Interviewer: What surface of the target does this minibinder cover?

Designer: It spans a strand-and-loop surface and neighboring helices on ribosome-binding factor A from Actinomycetota. All structures and binding outcomes here are computed predictions, not measurements.

Interviewer: The target sequence is: MTRPERMRRVDEAVKQVLSETIPTLKDPRIGFVTVTAVETTRDLDHAKVWLSVFGSDRQREQTLAALEGASGVLQARINRDLKLRRTPHLEFVHDRAVAHGVRMTHLIDELTPPDEPEAEDDDRTP

The starting binder is: HESPAEKARRLARLRRENERQIAEYAEELREALEELGAEGVDEIVEAFVREHLKALGLYMRRLERQ

Predicted starting complex, target first:
Amino acid sequence: MTRPERMRRVDEAVKQVLSETIPTLKDPRIGFVTVTAVETTRDLDHAKVWLSVFGSDRQREQTLAALEGASGVLQARINRDLKLRRTPHLEFVHDRAVAHGVRMTHLIDELTPPDEPEAEDDDRTP
Amino acid sequence: HESPAEKARRLARLRRENERQIAEYAEELREALEELGAEGVDEIVEAFVREHLKALGLYMRRLERQ
């Protein structure tokens, strides 16, 4: 069924804050990381943060552990920038290309509702 | 003991290796999207690559300052 557009906006906003903040962390255990998706619960209690993490299995483990240890700093940044009603607890999860593709397909289906695809370009609308 | 020139060469190699890995990851994504019959595959894959290359640039810049 349809997903609330508001929650998609929250997810994208959290993703943007994390994408900008993680590279500023100085912990050398944090390797090459890309935030690929964020899934926040409707009550804002929990956010799953999907990451592409490159390197060996040991480097990936070190990166995820370092990010978990920095979750307080990351949460503070989310709270400060977005002023959400609650600051979600963060769970960091390794993302794979296949899982990312599945999520992108479902997102596209949600953005193209079956109502009226009428492309009515009202010229009078600013 | 590593000279600035040796560091620069090492980091350039690391960047190329990560760029290759990003391309391989993007190909996995493309194959998954095509199997699902998704639309907009080229745009999705391009955005994926651009996001990863941007993150790689920030990471390499951090390594250069160490």

How does A to V at position 38 fare? This binder loop alanine grazes target T105.

Designer: It ranks worse than the reference, meaning the best design so far, here the start. Valine finds no steady partner and binder L36 loses target V102, perhaps because the branched side chain disturbs the loop.

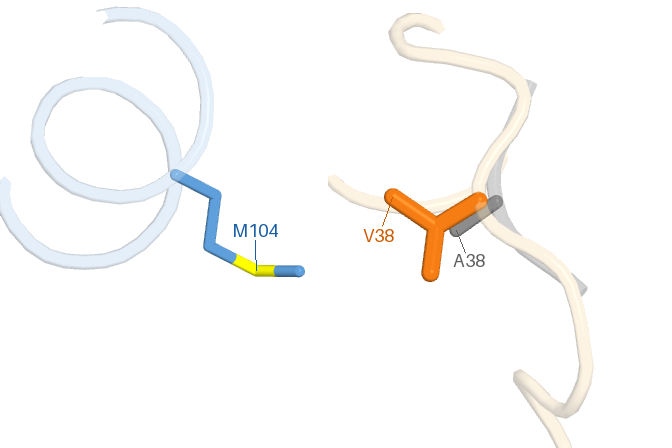
A to V at position 38 near target M104, with the old binder overlaid on the new pose, the old side chain gray, the new orange and target residues blue. Only one of the repeated predictions is pictured each time, with dashes for its possible hydrogen bonds; the text goes by what most predictions agree on, which may be fewer bonds.

Interviewer: And I to L at position 44, in the binder's second helix, against target M104 and I108?

Designer: That is predicted to bind worse. Leucine keeps only M104, which binder L33 now also touches. Side-chain shape may matter, since leucine branches farther from the backbone.

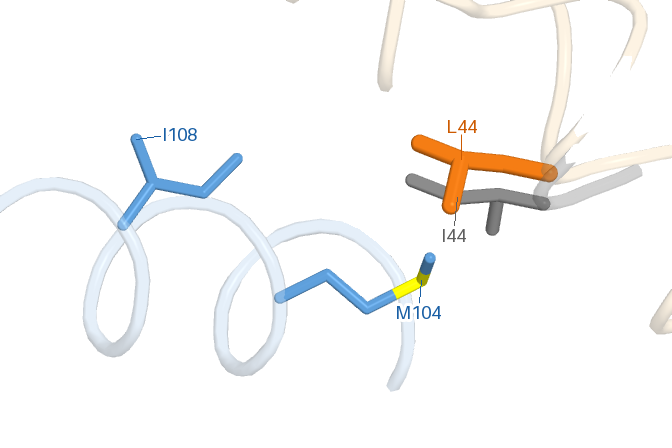
I to L at position 44, beside target M104 and I108.

Interviewer: What about H to Y at position 52? Histidine touches target T34, S52 and F54, hydrogen-bonding to S52.

Designer: The calculation disfavors it. Tyrosine keeps S52 and F54, leaves T34, reaches target A97 and hydrogen-bonds to target H100. The pose shifts, suggesting that the larger ring needs more room.

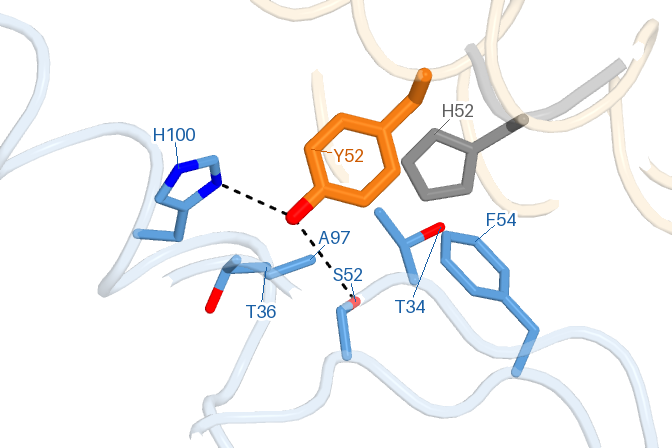
H to Y at position 52, among target T34, S52, F54, A97 and H100.

Interviewer: Next come L to F at position 56 and Y to R at position 59. Both original residues rest on target F32, the tyrosine also on G31.

Designer: The design ranks far worse and cannot be placed reliably. Extra bulk and charge may spoil the packing around F32, but either substitution could be responsible.

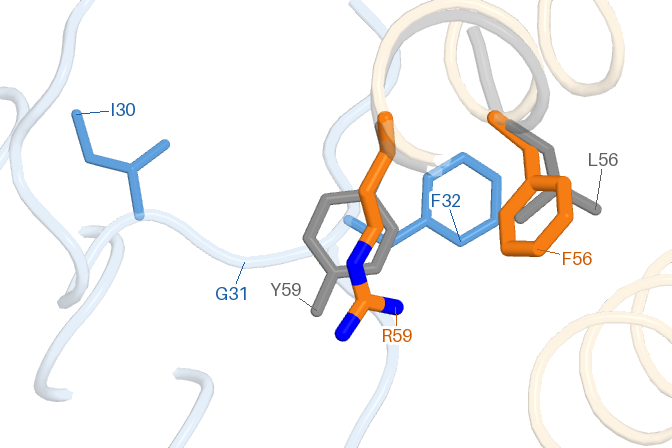
L to F at position 56 and Y to R at position 59, overlaid on the earlier pose near target I30, G31 and F32.

Interviewer: In the first helix, take N to L at position 18 with Y to N at position 25. N18 touches target F32; Y25 meets target S52, F54, R96 and A97 and hydrogen-bonds to the D95 backbone.

Designer: This is a much poorer predicted binder. L18 retains F32, while N25 only brushes F54 and A97. A small polar residue may suit position 25 poorly, though its effect is not isolated.

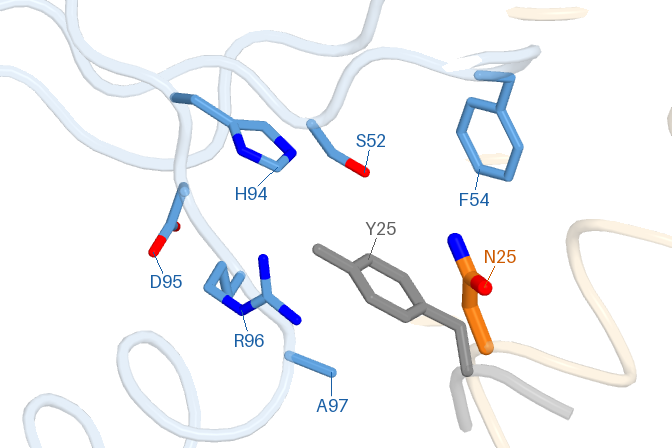
Y to N at position 25, near target S52, F54, D95 and A97.

Interviewer: What of I to V at both positions 22 and 44? I22 contacts target F32 and F54, and I44 target M104 and I108.

Designer: The pair is predicted to be harmless, ranking about level, so the reference stays. V22 keeps both phenylalanines and V44 only M104, suggesting that the I108 contact is dispensable.

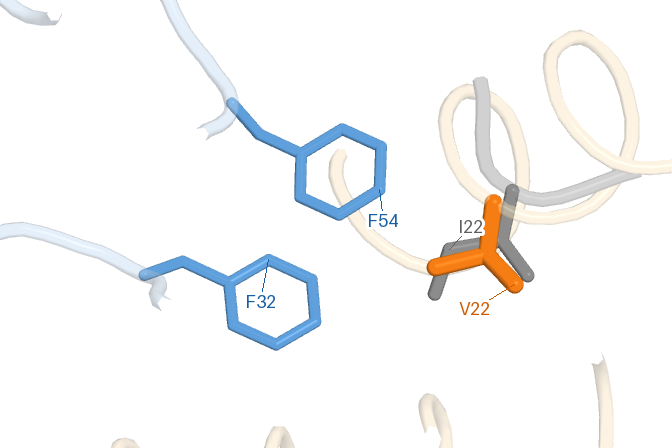
I to V at position 22, beside target F32 and F54.

Interviewer: Consider L to Y at position 29 and A to Y at position 32. Leucine lies against target A97 and H100, alanine against V98.

Designer: They are predicted to be harmful together. Neither tyrosine makes steady contact, and binder L36 loses target V102. Large rings probably fit poorly against this target helix.

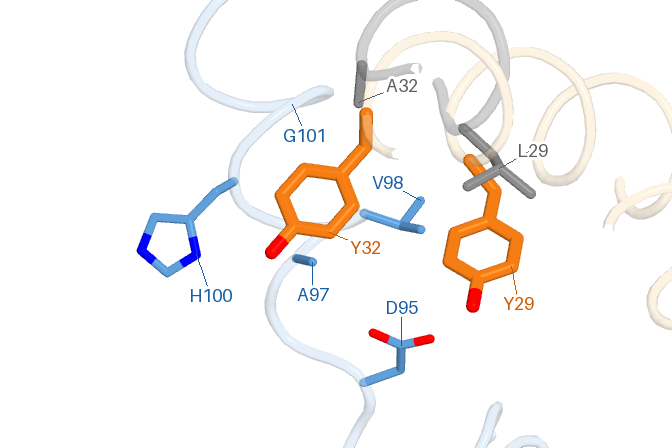
L to Y at position 29 and A to Y at position 32, near target A97, V98 and H100.

Interviewer: How about L to E at position 29 with Y to L at position 59? The originals cover target A97 and H100, and G31 and F32, respectively.

Designer: That is predicted to bind far worse, with no dependable placement. Burying a charge or removing an aromatic ring could each be costly.

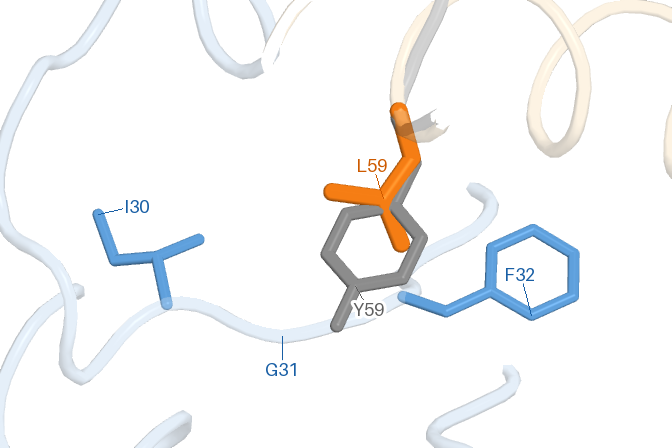
Y to L at position 59, overlaid on the earlier pose near target I30, G31 and F32.

Interviewer: And E to P at position 28 with L to Y at position 58? Glutamate skims target A97, and leucine sits on target P23.

Designer: The calculation strongly disfavors the pair and leaves the pose uncertain. Proline, lacking a backbone hydrogen-bond donor, may disrupt the first helix, although tyrosine could contribute.

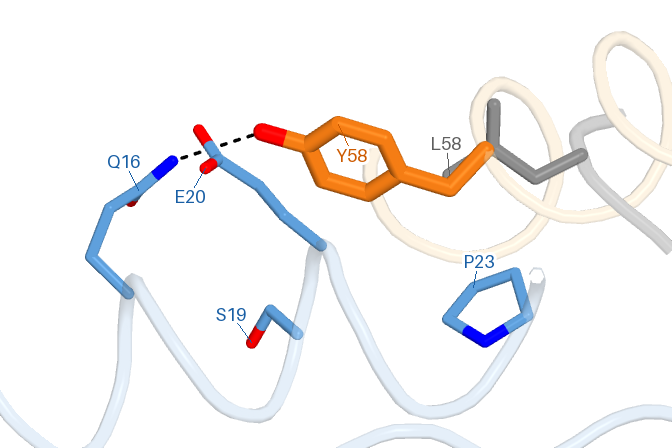
L to Y at position 58, near target Q16, S19, E20 and P23.

Interviewer: Now E to S at position 51 and H to N at position 52. E51 forms a salt bridge with target K15; H52 meets target T34, S52 and F54.

Designer: The design ranks worse. The salt bridge disappears, and asparagine hydrogen-bonds to T34 but leaves S52 and F54. Either loss might explain it.

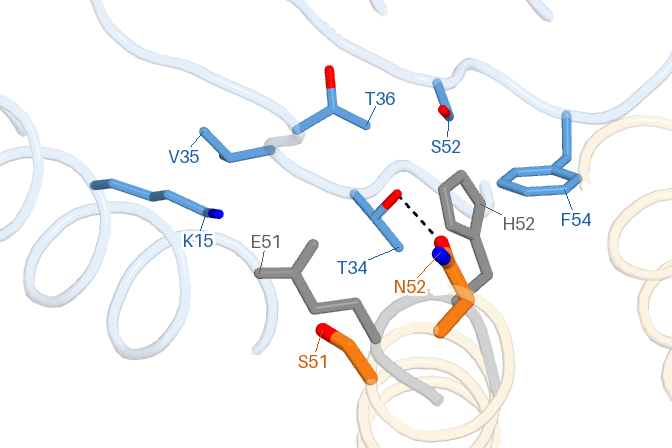
E to S at position 51 and H to N at position 52, with target K15, T34, S52 and F54.

Interviewer: What about N to Y at position 18 with K to Y at position 54? N18 touches target F32, while binder K54 has no steady partner.

Designer: This ranks better and becomes the reference. Y18 spans target F32 and F54, whereas binder Y54 makes no lasting contact. Added aromatic packing at position 18 is a plausible cause, but neither substitution is isolated.

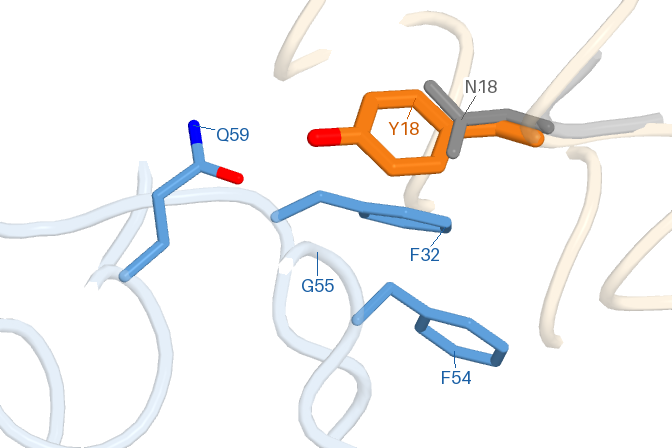
N to Y at position 18, beside target F32 and F54.

Interviewer: Then Y to D at position 25 and H to R at position 52? Both originals touch target S52 and F54, with Y25 also reaching D95 through A97, and H52 reaching T34.

Designer: The pair is predicted to be very harmful. Aspartate keeps only A97, and arginine makes merely glancing contacts. Charged side chains seem poor replacements for the rings here.

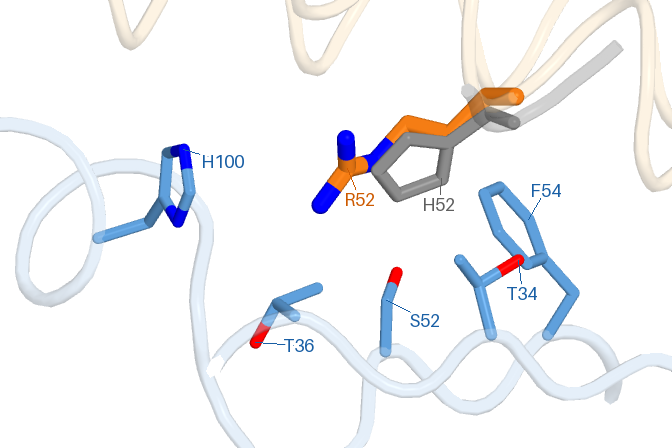
H to R at position 52, among target T34, S52, F54 and H100.

Interviewer: Take E to P at position 39 with L to F at position 56. The loop glutamate grazes target I108; leucine rests on target F32.

Designer: It ranks far worse. Proline settles against I108 and phenylalanine keeps F32, but binder Y25 loses target F54, and binder R62 trades a backbone hydrogen bond from target I30 to P23. Crowding or a stiffer loop may be responsible.

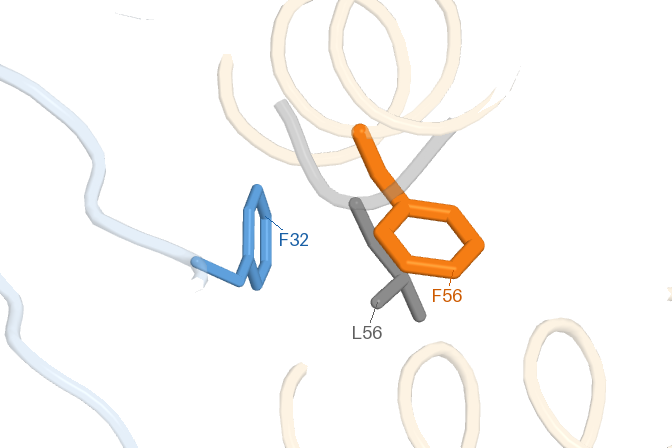
L to F at position 56, beside target F32.

Interviewer: And F to I at position 48, where the ring lies against target H100?

Designer: It ranks about the same and is not carried forward. Isoleucine also contacts H100, so an aromatic ring seems unnecessary.

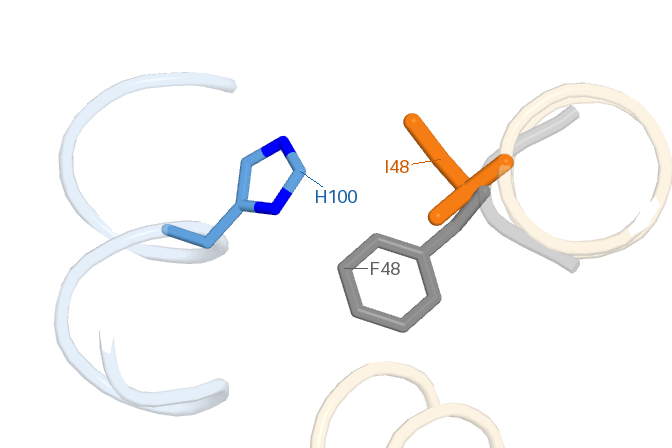
F to I at position 48, beside target H100.

Interviewer: How do Q to L at position 21 and L to M at position 56 fare? The originals touch target F54 and F32, respectively.

Designer: They make a much poorer predicted binder. Both replacements keep those partners, so the contacts do not explain the result.

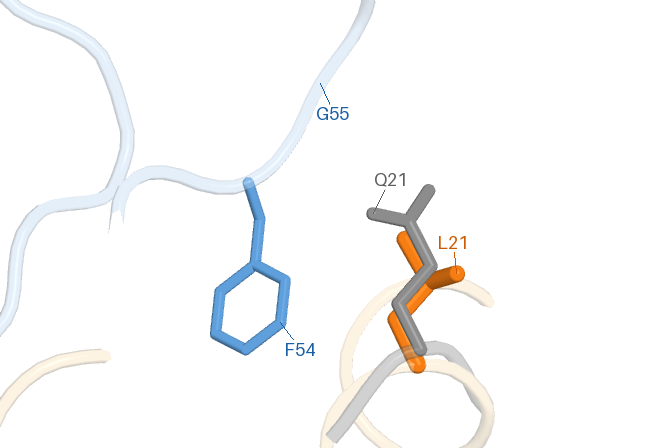
Q to L at position 21, near target F54 and G55.

Interviewer: What of Q to Y at position 21 with A to V at position 38? Glutamine touches target F54, and alanine brushes target T105.

Designer: The calculation favors this design, and both substitutions enter the reference. Y21 contacts target F32 and F54 and hydrogen-bonds to S52, while V38 skims target T105 and I108. Since valine alone is disfavored in the starting binder, tyrosine's aromatic packing is the likelier cause.

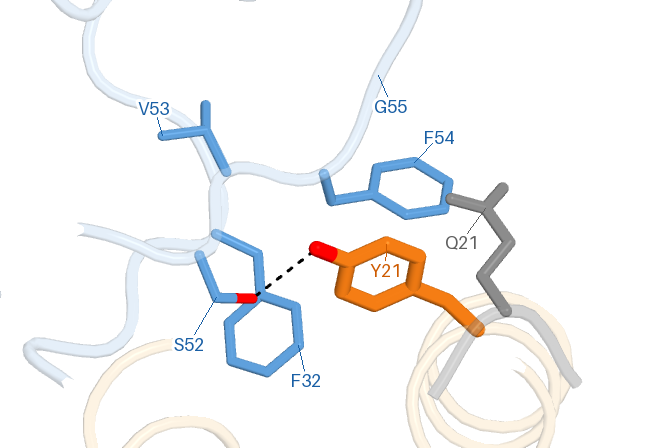
Q to Y at position 21, with target F32, S52 and F54.

Interviewer: Next are Y to N at position 18 and Y to E at position 21. Both rings cover target F32 and F54, and Y21 bonds to target S52.

Designer: That is predicted to bind far worse. N18 keeps only F32 and E21 only F54, supporting the idea that this patch prefers broad aromatic faces.

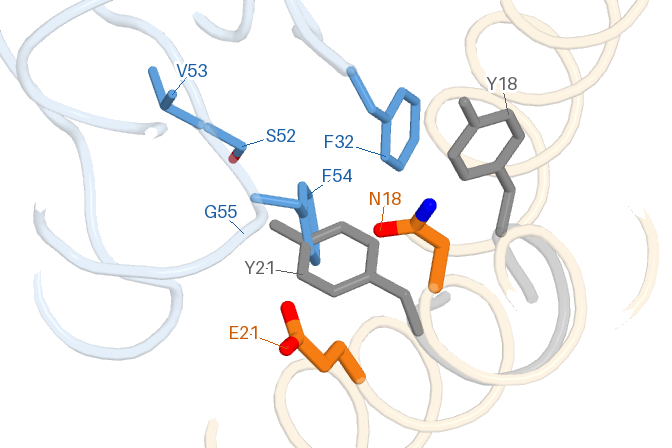
Y to N at position 18 and Y to E at position 21, near target F32, S52 and F54.

Interviewer: And Y to L at position 25? Tyrosine now touches target S52, R96 and A97 and bonds to the D95 backbone.

Designer: It is predicted to be helpful and joins the reference. Leucine merely grazes S52, while binder Y21 moves its hydrogen bond to the target F54 backbone. The contacts give no clear explanation; perhaps a smaller nonpolar neighbor lets Y21 settle.

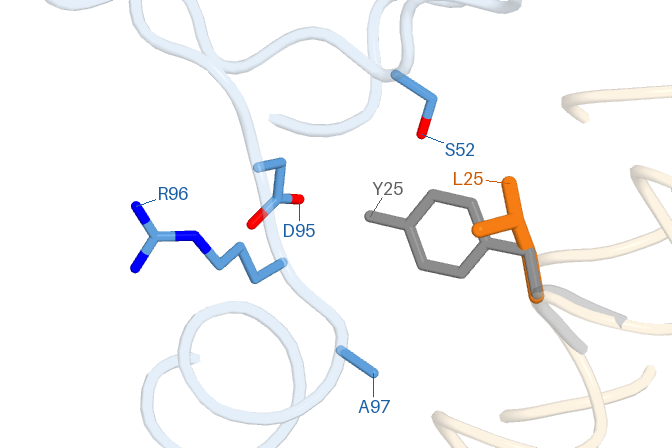
Y to L at position 25, near target S52, D95, R96 and A97.

Interviewer: What about Y to F at position 18 with L to I at position 29? Y18 covers target F32 and F54, and L29 target A97 and H100.

Designer: The design ranks worse. F18 keeps both partners, I29 exchanges H100 for target G101, and binder L36 loses target V102. Either the missing hydroxyl or the altered branching could matter.

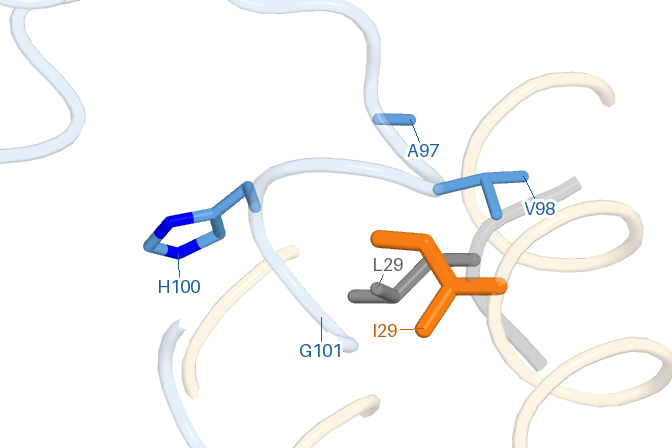
L to I at position 29, beside target A97, H100 and G101.

Interviewer: Which design ranks best overall?

Designer: The one carrying Y18, Y21, L25, V38 and Y54. It is predicted to bind far better than the start, with a confidently modelled interface in which binder Y54 hydrogen-bonds to target E20. Its sequence is: HESPAEKARRLARLRREYERYIAELAEELREALEELGVEGVDEIVEAFVREHLYALGLYMRRLERQ

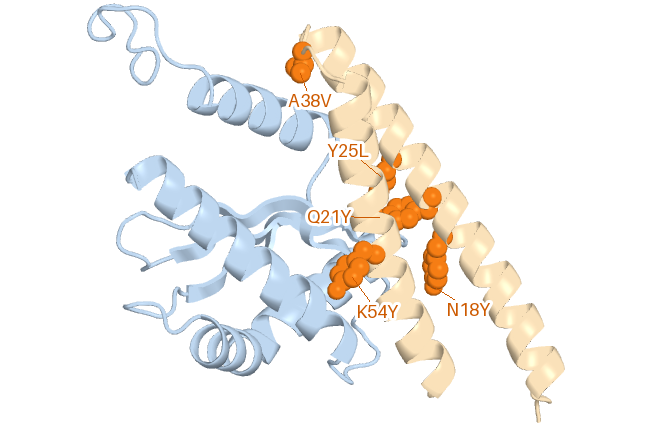
The final complex, with the target pale blue, the binder pale orange and side chains differing from the start as orange spheres.

Interviewer: What does this target want from a binder?

Designer: The predictions favor covering target F32 and F54 with tyrosines at binder positions 18 and 21, with I22, L56 and Y59 also around F32. Beside Y21, position 25 favors leucine over tyrosine, despite making less contact. Histidine is the preferred residue tried at position 52, bridging target T34 and S52.

Along the target helix from A97 to M104, they favor aliphatic residues: binder L29, A32, L33, L36 and I44. Valines at 22 and 44, or isoleucine at 48, appear tolerated. The best design also keeps polar links, from binder E51 to target K15 and from binder R62 to the target's loop backbone.

The calculation disfavors leucine at 44 and tyrosine at 52. Paired substitutions, where blame is less certain, also argue against asparagine or aspartate at 25, large rings at 29 and 32, charge at 21, 29 or 52, proline at 28 or 39, and replacing L56 or Y59.